Scientist: What surface does this 74-residue minibinder cover on its target, a DUF1801 domain-containing protein from an unclassified Mucilaginibacter?

The target sequence is: MEVNEYIQTLPEERQAAVLALHSLILSNDHSVKAKLSPMMGKIMIRYDQGETFKYALAGENKQLTLHCMPIYCNTRLKDKYLALLTGVKVQKGCINFVGKGPLPFEVLADLIAGCAAVDMPSIAARQKEHRQ

The starting binder is: QEDEEEFSELEQALAYEWFQSFYGPAEEENPGELKAFYRKKYREFRPEIREFIRLIRGSGEIDVDEDSLEFFLQ

Computed backbone of the complex, before any changes:
């Protein structure tokens, strides 16, 4: 099943938001490729930089969720956008879209553009080098 | 093997965050039953959780949520 076919399987009220977020990720981080993947037992849209996990978009939960490894890996990046993301619940690296208002697409686009500068393959390689 | 003890606390914090996102906020269910359910899911998906932890530790920036740790340790 392709990503666009997956989006069409979601509840109608959610399809537009997921499609918009999917497009926003690809438009603002050109280093990733999208695929459907099971992650912790749930099908999600997974975005890899090379072979390294970078984002996941979960459309099947009670709330729409964007998992963002760059925020886990760069707390200055998270702190920069924490106060600007209204209508969402930001955890350590998950952004949960809990409100009924419009999604903050302008802020999210800027966030993903900042995340694009985080090189996940280099981080993965550093973990192997520092392993003792 | 030496990574397992360090990853235990961080693994629990990440599991709490991801599973709360997937399965609902803790305040909507019995906390004891929810804790047992999350422990079961944590054991089932531990290899994936450990892979995420390795990425986060590779960054040198680790932030463990005290509430997440307290939830699993109770």
């Amino acid at each position: 099943m392709e990503v666009n076919e997956y989006i069409q399987t979601l509840p109608e009220e959610r399809q537009a938001a997921v499609l918009a977020l999917h497009s926003l990720i690809l438009s603002n981080d050109h280093s990733v490729k999208a695929k459907l993947s099971p992650m912790m037992g749930k099908i999600m849209i997974r975005y890899d930089q090379g072979e390294t996990f970078k984002y996941a978009l979960a459309g099947e939960n009670k709330q729409l969720t964007l998992h963002c490894m760059p925020i886990y890996c760069n707390t200055r990046l998270k702190d920069k956008y924490l106060a600007l993301l209204t209508g969402v619940k930001v955890q350590k690296g998950c952004i949960n879209f809990v409100g009924k208002g419009p999604l903050p697409f302008e802020v999210l686009a800027d966030l993903i553009a900042g995340c694009a500068a985080v090189d996940m393959p280099s981080i993965a390689a550093r973990q192997k080098e520092h392993r003792q | 093997q030496e990574d397992e003890e360090e990853f235990s606390e961080l693994e629990q914090a990440l599991a709490y965050e991801w599973f709360q996102s997937f399965y609902g906020p803790a305040e909507e269910e019995n906390p004891g039953e929810l804790k047992a359910f999350y422990r079961k899911k944590y054991r089932e998906f531990r290899p994936e959780i450990r892979e995420f932890i390795r990425l986060i530790r590779g960054s040198g920036e680790i932030d463990v949520d005290e509430d997440s740790l307290e939830f699993f340790l109770q």

Colleague: It covers strands and neighboring helices rich in methionines and aromatic residues. The binder's first and third helices surround the target's Met40, which sits in a loop, and also reach its Tyr72. Every structure and binding effect here is a computed judgment of the interface, with nothing measured.

Scientist: The binder's loop residue Phe45 rests against the target's Met40 and Gly41. Does phenylalanine 45 to alanine improve or worsen binding?

Colleague: Neither; the prediction looks neutral, so the parent sequence, the best so far, stays. Ala45 still touches target Met40, suggesting the ring is dispensable.

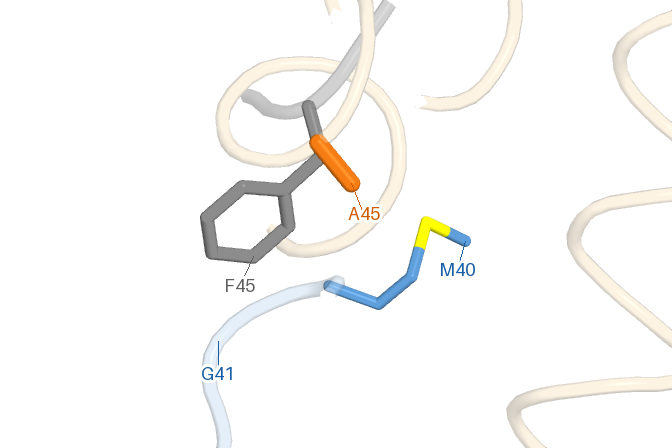
Phenylalanine 45 to alanine, with the old side chain gray, the new one orange, and target Met40 and Gly41 blue. Throughout, dashed lines are the polar contacts of just the one model drawn; the discussion ignores those that don't recur across predictions.

Scientist: In binder helix 3, Glu48 hydrogen-bonds to the target's Met40 backbone, Leu55 nestles among its Thr52, Met69, Met120 and Ala124, and Arg57 grazes its Gln127. Binder Glu2 has no stable contact. Does combining glutamate 2 to arginine, glutamate 48 to alanine, leucine 55 to isoleucine and arginine 57 to tyrosine help?

Colleague: No, it is predicted to bind worse, with no reliable placement on the target. Losing the hydrogen bond or reshaping the leucine could matter, but no mutation is isolated.

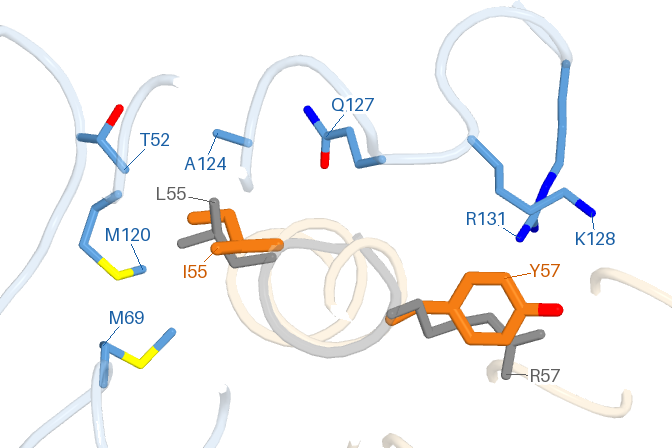
Leucine 55 to isoleucine and arginine 57 to tyrosine, with target Thr52, Met69, Met120 and Gln127.

Scientist: Gln20, in binder helix 1, hydrogen-bonds to target Gln91. Is the glutamine 20 to asparagine variant tighter or looser?

Colleague: Neither; predicted affinity roughly matches the parent sequence. The shorter amide only brushes target Gln91, so that bond probably contributes little.

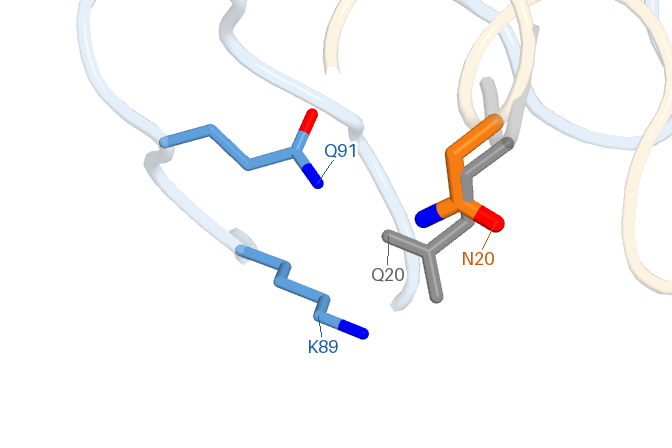
Glutamine 20 to asparagine, with target Lys89 and Gln91.

Scientist: Binder Phe22 touches the target's Met40, Lys42, Met44 and His67; Leu55 and Ile56 share its Met69; Glu61 hydrogen-bonds to its Thr75. How would you rate phenylalanine 22 to tyrosine, leucine 55 to asparagine, isoleucine 56 to arginine and glutamate 61 to arginine together?

Colleague: Most likely harmful to predicted binding, and the binder's position becomes uncertain. Polar groups may suit the greasy patch around target Met69 poorly, though any of the four could be responsible.

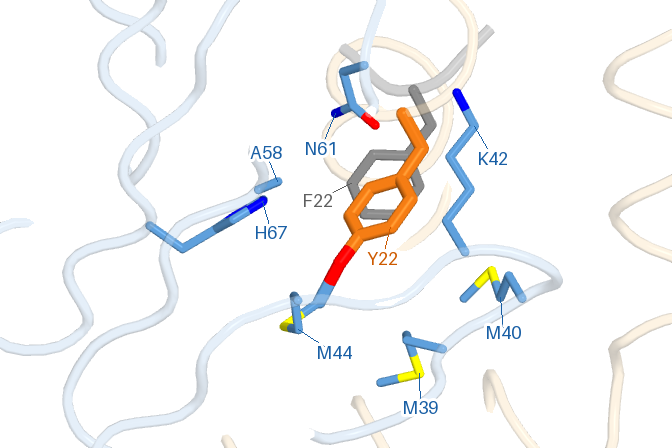
Phenylalanine 22 to tyrosine, with target Met40, Lys42, Met44 and His67.

Scientist: Ile62 lies in a binder loop, without lasting target contact. Is isoleucine 62 to leucine a gain, a loss or neutral?

Colleague: A large predicted gain, and this becomes the parent sequence. Leu62 makes no lasting contact either. However, binder Glu17 trades contacts with the target's Tyr72 and Gln91 for a salt bridge to its Lys92, while binder Ser21 and Phe22 pick up target Cys94 and Met39, respectively. Moving the side chain's branch point may let the binder settle differently.

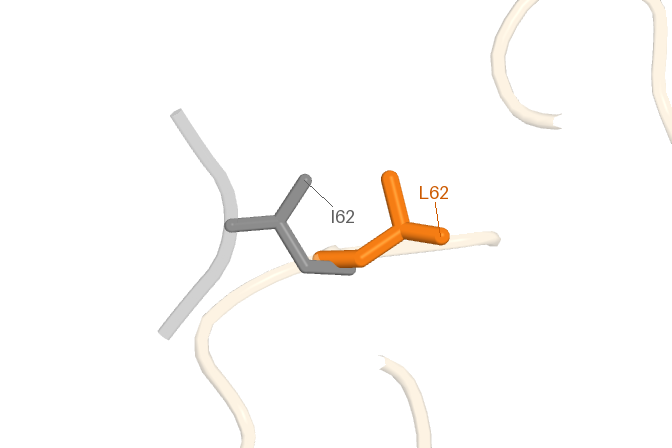
Isoleucine 62 to leucine, with no target residue close enough to draw.

Scientist: Ile49, in binder helix 3, now just grazes target Met40. What does isoleucine 49 to phenylalanine do to binding strength?

Colleague: Predicted strength decreases. The ring meets target Met40, but binder Phe19 loses that residue and binder Trp18 loses target Met39. The added bulk may displace its neighbors.

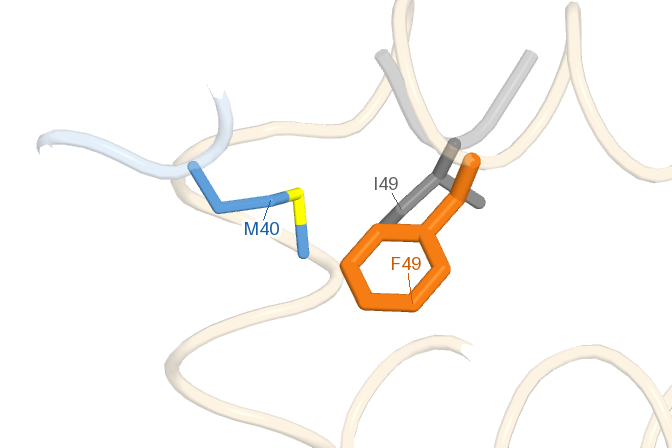
Isoleucine 49 to phenylalanine, with target Met40.

Scientist: Binder Glu48 lies against target Met39 and Met40, hydrogen-bonding to the latter's backbone. Does glutamate 48 to aspartate improve or worsen binding?

Colleague: It greatly worsens predicted binding. Asp48 keeps its hold on target Met40 but loses Met39. Shorter reach may matter in this parent sequence, though that hardly explains so large a drop.

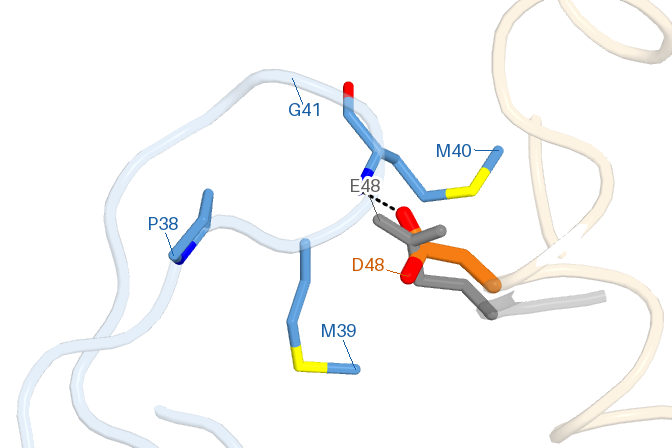
Glutamate 48 to aspartate, with target Pro38, Met39, Met40 and Gly41.

Scientist: Back at binder Ile49, on the edge of target Met40, does isoleucine 49 to tryptophan make it bind better?

Colleague: No, it is expected to bind worse. Trp49 hardly engages target Met40, binder Glu48 loses its hydrogen bond there, and binder Trp18 loses target Met39. Again, a large ring seems to disturb its surroundings.

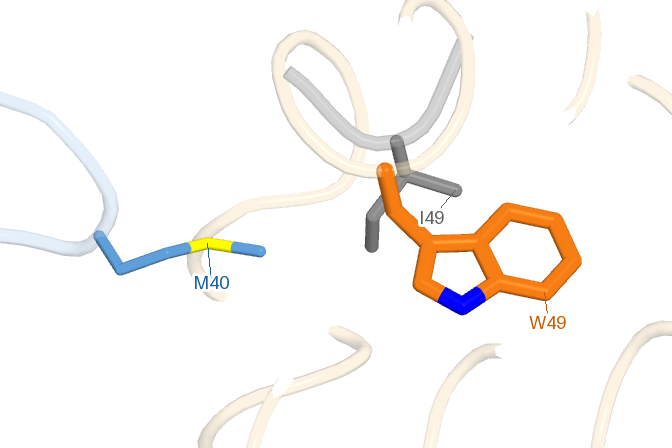
Isoleucine 49 to tryptophan, with target Met40.

Scientist: The binder's loop residue Glu27 brushes target Lys62. Is the glutamate 27 to aspartate variant tighter or looser?

Colleague: Much looser, in the prediction. Asp27 has no stable contact, and helix 1 rearranges its partners: binder Leu14 and Glu17 gain target Tyr72, binder Trp18 loses it, and the salt bridge to target Lys92 disappears. The effect may therefore be indirect.

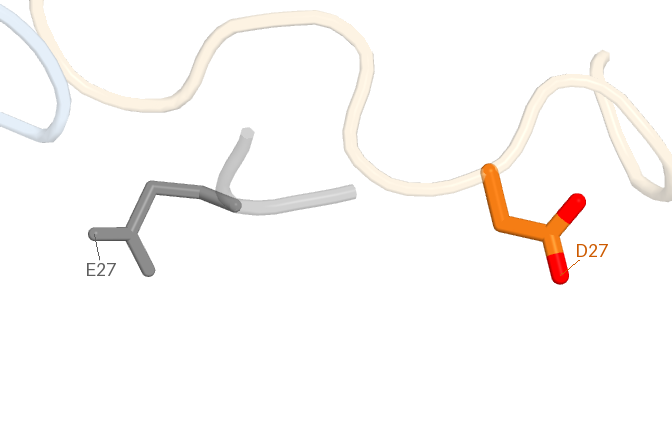
Glutamate 27 to aspartate, with the old binder laid onto the new pose and no target residue close enough to draw.

Scientist: Phe19, in binder helix 1, leans on target Met40. How would you rate phenylalanine 19 to leucine?

Colleague: Beneficial, by the prediction, and it is carried forward. Leu19 keeps target Met40, while binder Leu14, Glu17 and Asp63 gain contacts with target Tyr72, Gln91 and Lys92, respectively. Although binder Trp18 loses target Met39, a smaller hydrophobic residue may seat the helix better.

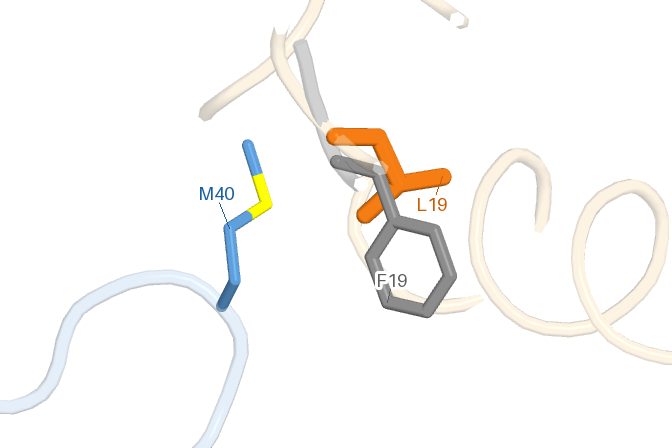
Phenylalanine 19 to leucine, with target Met40.

Scientist: Binder Trp18, Phe45 and Glu48 all touch the target's Met40, plus its Tyr72, Gly41 and Met39, respectively. Glu29, in a binder loop, has no regular partner. Is combining tryptophan 18 to tyrosine, glutamate 29 to leucine, phenylalanine 45 to tyrosine and glutamate 48 to aspartate a gain, a loss or neutral?

Colleague: A predicted gain, so all four enter the parent sequence. These positions keep their contacts, and Leu29 makes none. Binder Leu55 adds target Phe53, while binder Leu14 leaves target Tyr72. No single mutation can take credit. Asp48, unfavorable alone earlier, now reaches target Met39, suggesting that its effect depends on its neighbors.

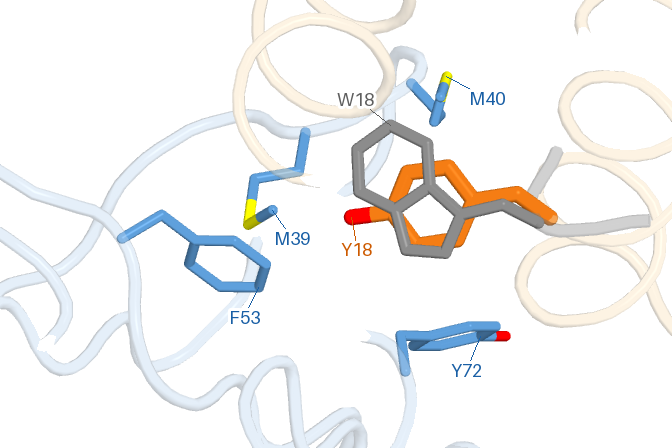
Tryptophan 18 to tyrosine, with target Met39, Met40, Phe53 and Tyr72.

Scientist: The binder's loop residue Val64 skims target Lys92. How does valine 64 to glutamine affect binding strength?

Colleague: Computed strength decreases. Gln64 still only skims that lysine, and binder Asp63 stops resting against it. A disturbed loop may outweigh the contacts that helix 1 gains with target Lys92 and His67.

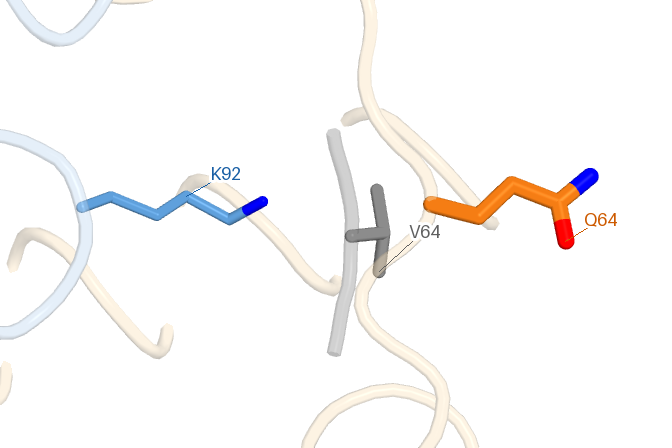
Valine 64 to glutamine, with target Lys92.

Scientist: Binder Ile49 now sits against target Met40. In this parent sequence, does isoleucine 49 to phenylalanine improve or worsen binding?

Colleague: It sharply worsens predicted binding. Phe49 touches the same methionine, so the contacts don't explain it, but the result fits a position with little room for rings.

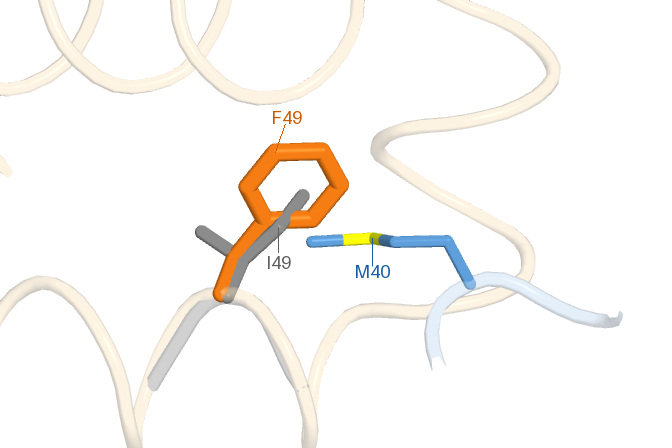
Isoleucine 49 to phenylalanine, beside target Met40.

Scientist: Binder Glu27 still lightly touches target Lys62. Does glutamate 27 to arginine make it bind better?

Colleague: No, modelled binding stays about the same. Arg27 loses the contact just as aspartate did, so that loss probably doesn't explain the aspartate result.

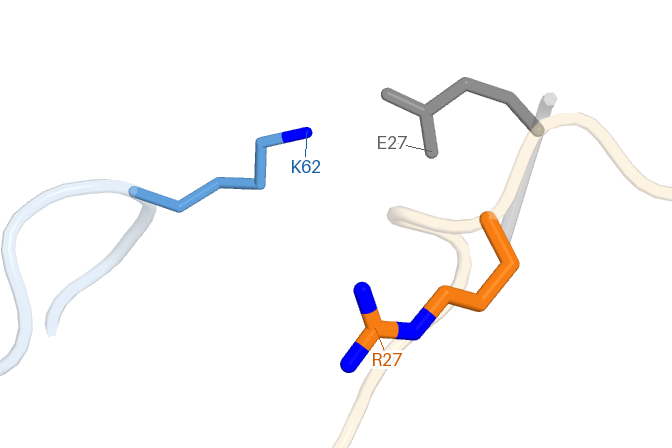
Glutamate 27 to arginine, with target Lys62.

Scientist: Ser68, in binder helix 4, has no persistent target contact. Is the serine 68 to threonine variant tighter or looser?

Colleague: Neither; predicted affinity is about level. Thr68 also stays off the interface, and new contacts elsewhere with target Gln91 and Lys92 bring no evident benefit.

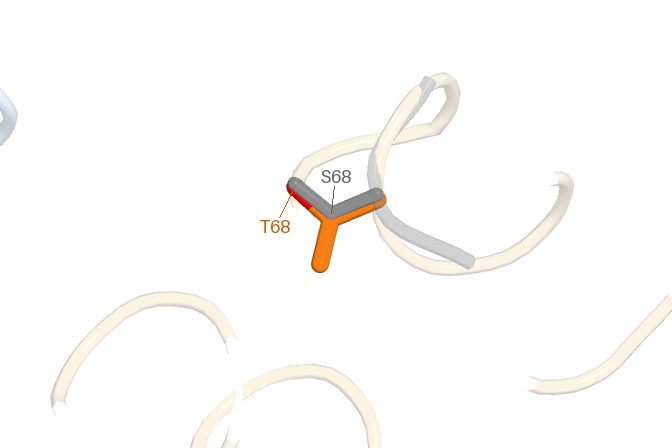
Serine 68 to threonine, with no target residue close enough to draw.

Scientist: Binder Gln20 grazes the target's Gln91, and Ile49 touches its Met40. In the binder's loop, Asp63 forms a salt bridge with target Lys78 and meets target Lys92, which Asp65 brushes. How would you rate glutamine 20 to alanine, isoleucine 49 to phenylalanine, aspartate 63 to arginine and aspartate 65 to phenylalanine together?

Colleague: Most likely harmful, the prediction says. Binder Phe65 gains target Tyr72, Lys78 and Lys92, and Phe49 keeps its methionine, but Ala20 and Arg63 lack partners and binder Asp48 loses target Met39. The broken salt bridge may contribute, though Phe49 alone could account for the decline.

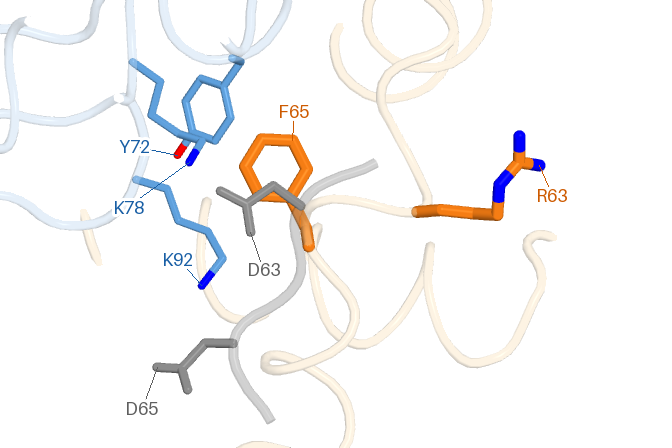
Aspartate 65 to phenylalanine and aspartate 63 to arginine, with target Tyr72, Lys78 and Lys92 and the old binder laid onto the new pose.

Scientist: Glu2, near the binder's amino terminus, has no settled contact. Is glutamate 2 to proline a gain, a loss or neutral?

Colleague: Neutral, as computed. Pro2 also stays clear of the target, and a chain end probably accommodates its rigid ring easily.

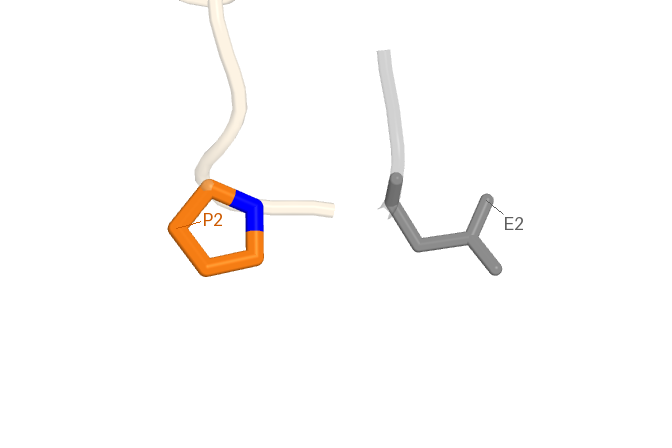
Glutamate 2 to proline, with the old binder laid onto the new pose and no target residue close enough to draw.

Scientist: Tyr23, in binder helix 1, hydrogen-bonds to the target's Met40 backbone and lies along its Lys42. How does tyrosine 23 to glutamine affect binding strength?

Colleague: Predicted strength falls steeply, leaving no trustworthy bound arrangement. Glutamine can form hydrogen bonds, but presumably lacks the reach and broad flat face to do both of tyrosine's jobs.

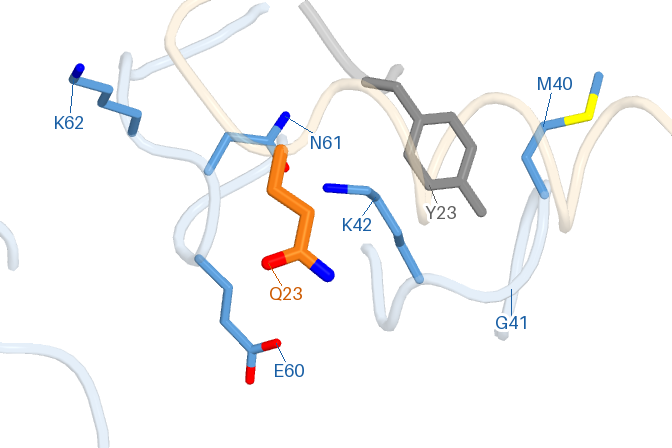
Tyrosine 23 to glutamine, with the variant laid onto the earlier design's pose beside target Met40, Gly41 and Lys42.

Scientist: Binder Tyr18 touches the target's Met40 and Tyr72, Gln20 grazes its Gln91, and Phe52 covers its Met69 and Tyr72. Binder Arg54 has no stable partner. Does combining tyrosine 18 to phenylalanine, glutamine 20 to methionine, phenylalanine 52 to tryptophan and arginine 54 to phenylalanine improve or worsen binding?

Colleague: It greatly worsens predicted binding. Trp52 adds the target's Met39, Phe53 and His67, and Phe54 reaches its Gln127 and Arg131, while Phe18 loses its Tyr72 and Met20 finds no partner. Broader contact may come with poorer fit, but the mutations' effects can't be separated.

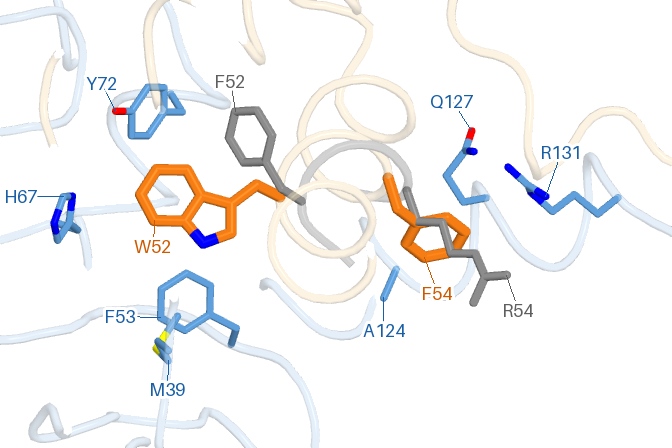
Phenylalanine 52 to tryptophan and arginine 54 to phenylalanine, with target Met39, Phe53, His67, Tyr72, Gln127 and Arg131.

Scientist: Which design comes out best overall?

Colleague: The one carrying isoleucine 62 to leucine, phenylalanine 19 to leucine, and the joint set of tryptophan 18 to tyrosine, glutamate 29 to leucine, phenylalanine 45 to tyrosine and glutamate 48 to aspartate. It is predicted to bind far better than the start, with a confidently modelled interface.

Its sequence is: QEDEEEFSELEQALAYEYLQSFYGPAEELNPGELKAFYRKKYREYRPDIREFIRLIRGSGELDVDEDSLEFFLQ

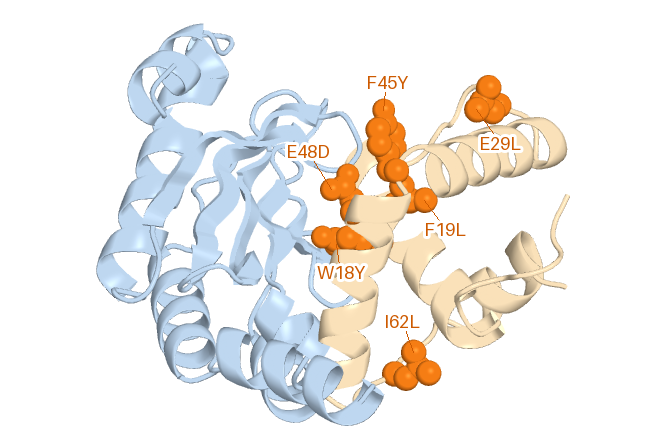
The whole final complex, with the target pale blue, the binder pale orange, and side chains that differ from the start as orange spheres.

Scientist: So what does this target want from a binder?

Colleague: The predictions favor enclosing target Met40, whose flexible, nonpolar side chain suits both rings and aliphatic groups. The binder supplies aromatics at 18, 22 and 23, and smaller hydrophobic residues at 19 and 49. Its Tyr23 and Asp48 also hydrogen-bond to that methionine's backbone. Single mutations give clear support for keeping Tyr23 and Ile49 and for choosing Leu19.

The favored design also covers the patch around target Met69 and Tyr72 with hydrophobic Phe52, Leu55 and Ile56, and pairs its acidic Glu17 and Asp63 with target Lys92 and Lys78, although no variant isolates those positions. Leucine is favored at binder position 62 despite making no direct contact.

On the binder, the predictions argue against large rings at 49, glutamine at 23 or 64, aspartate at 27 and, less certainly, polar residues at 55 and 56. Shortening the acid at 48 is unfavorable alone and appears in a better design only alongside other mutations, so each choice needs judging in its own parent sequence.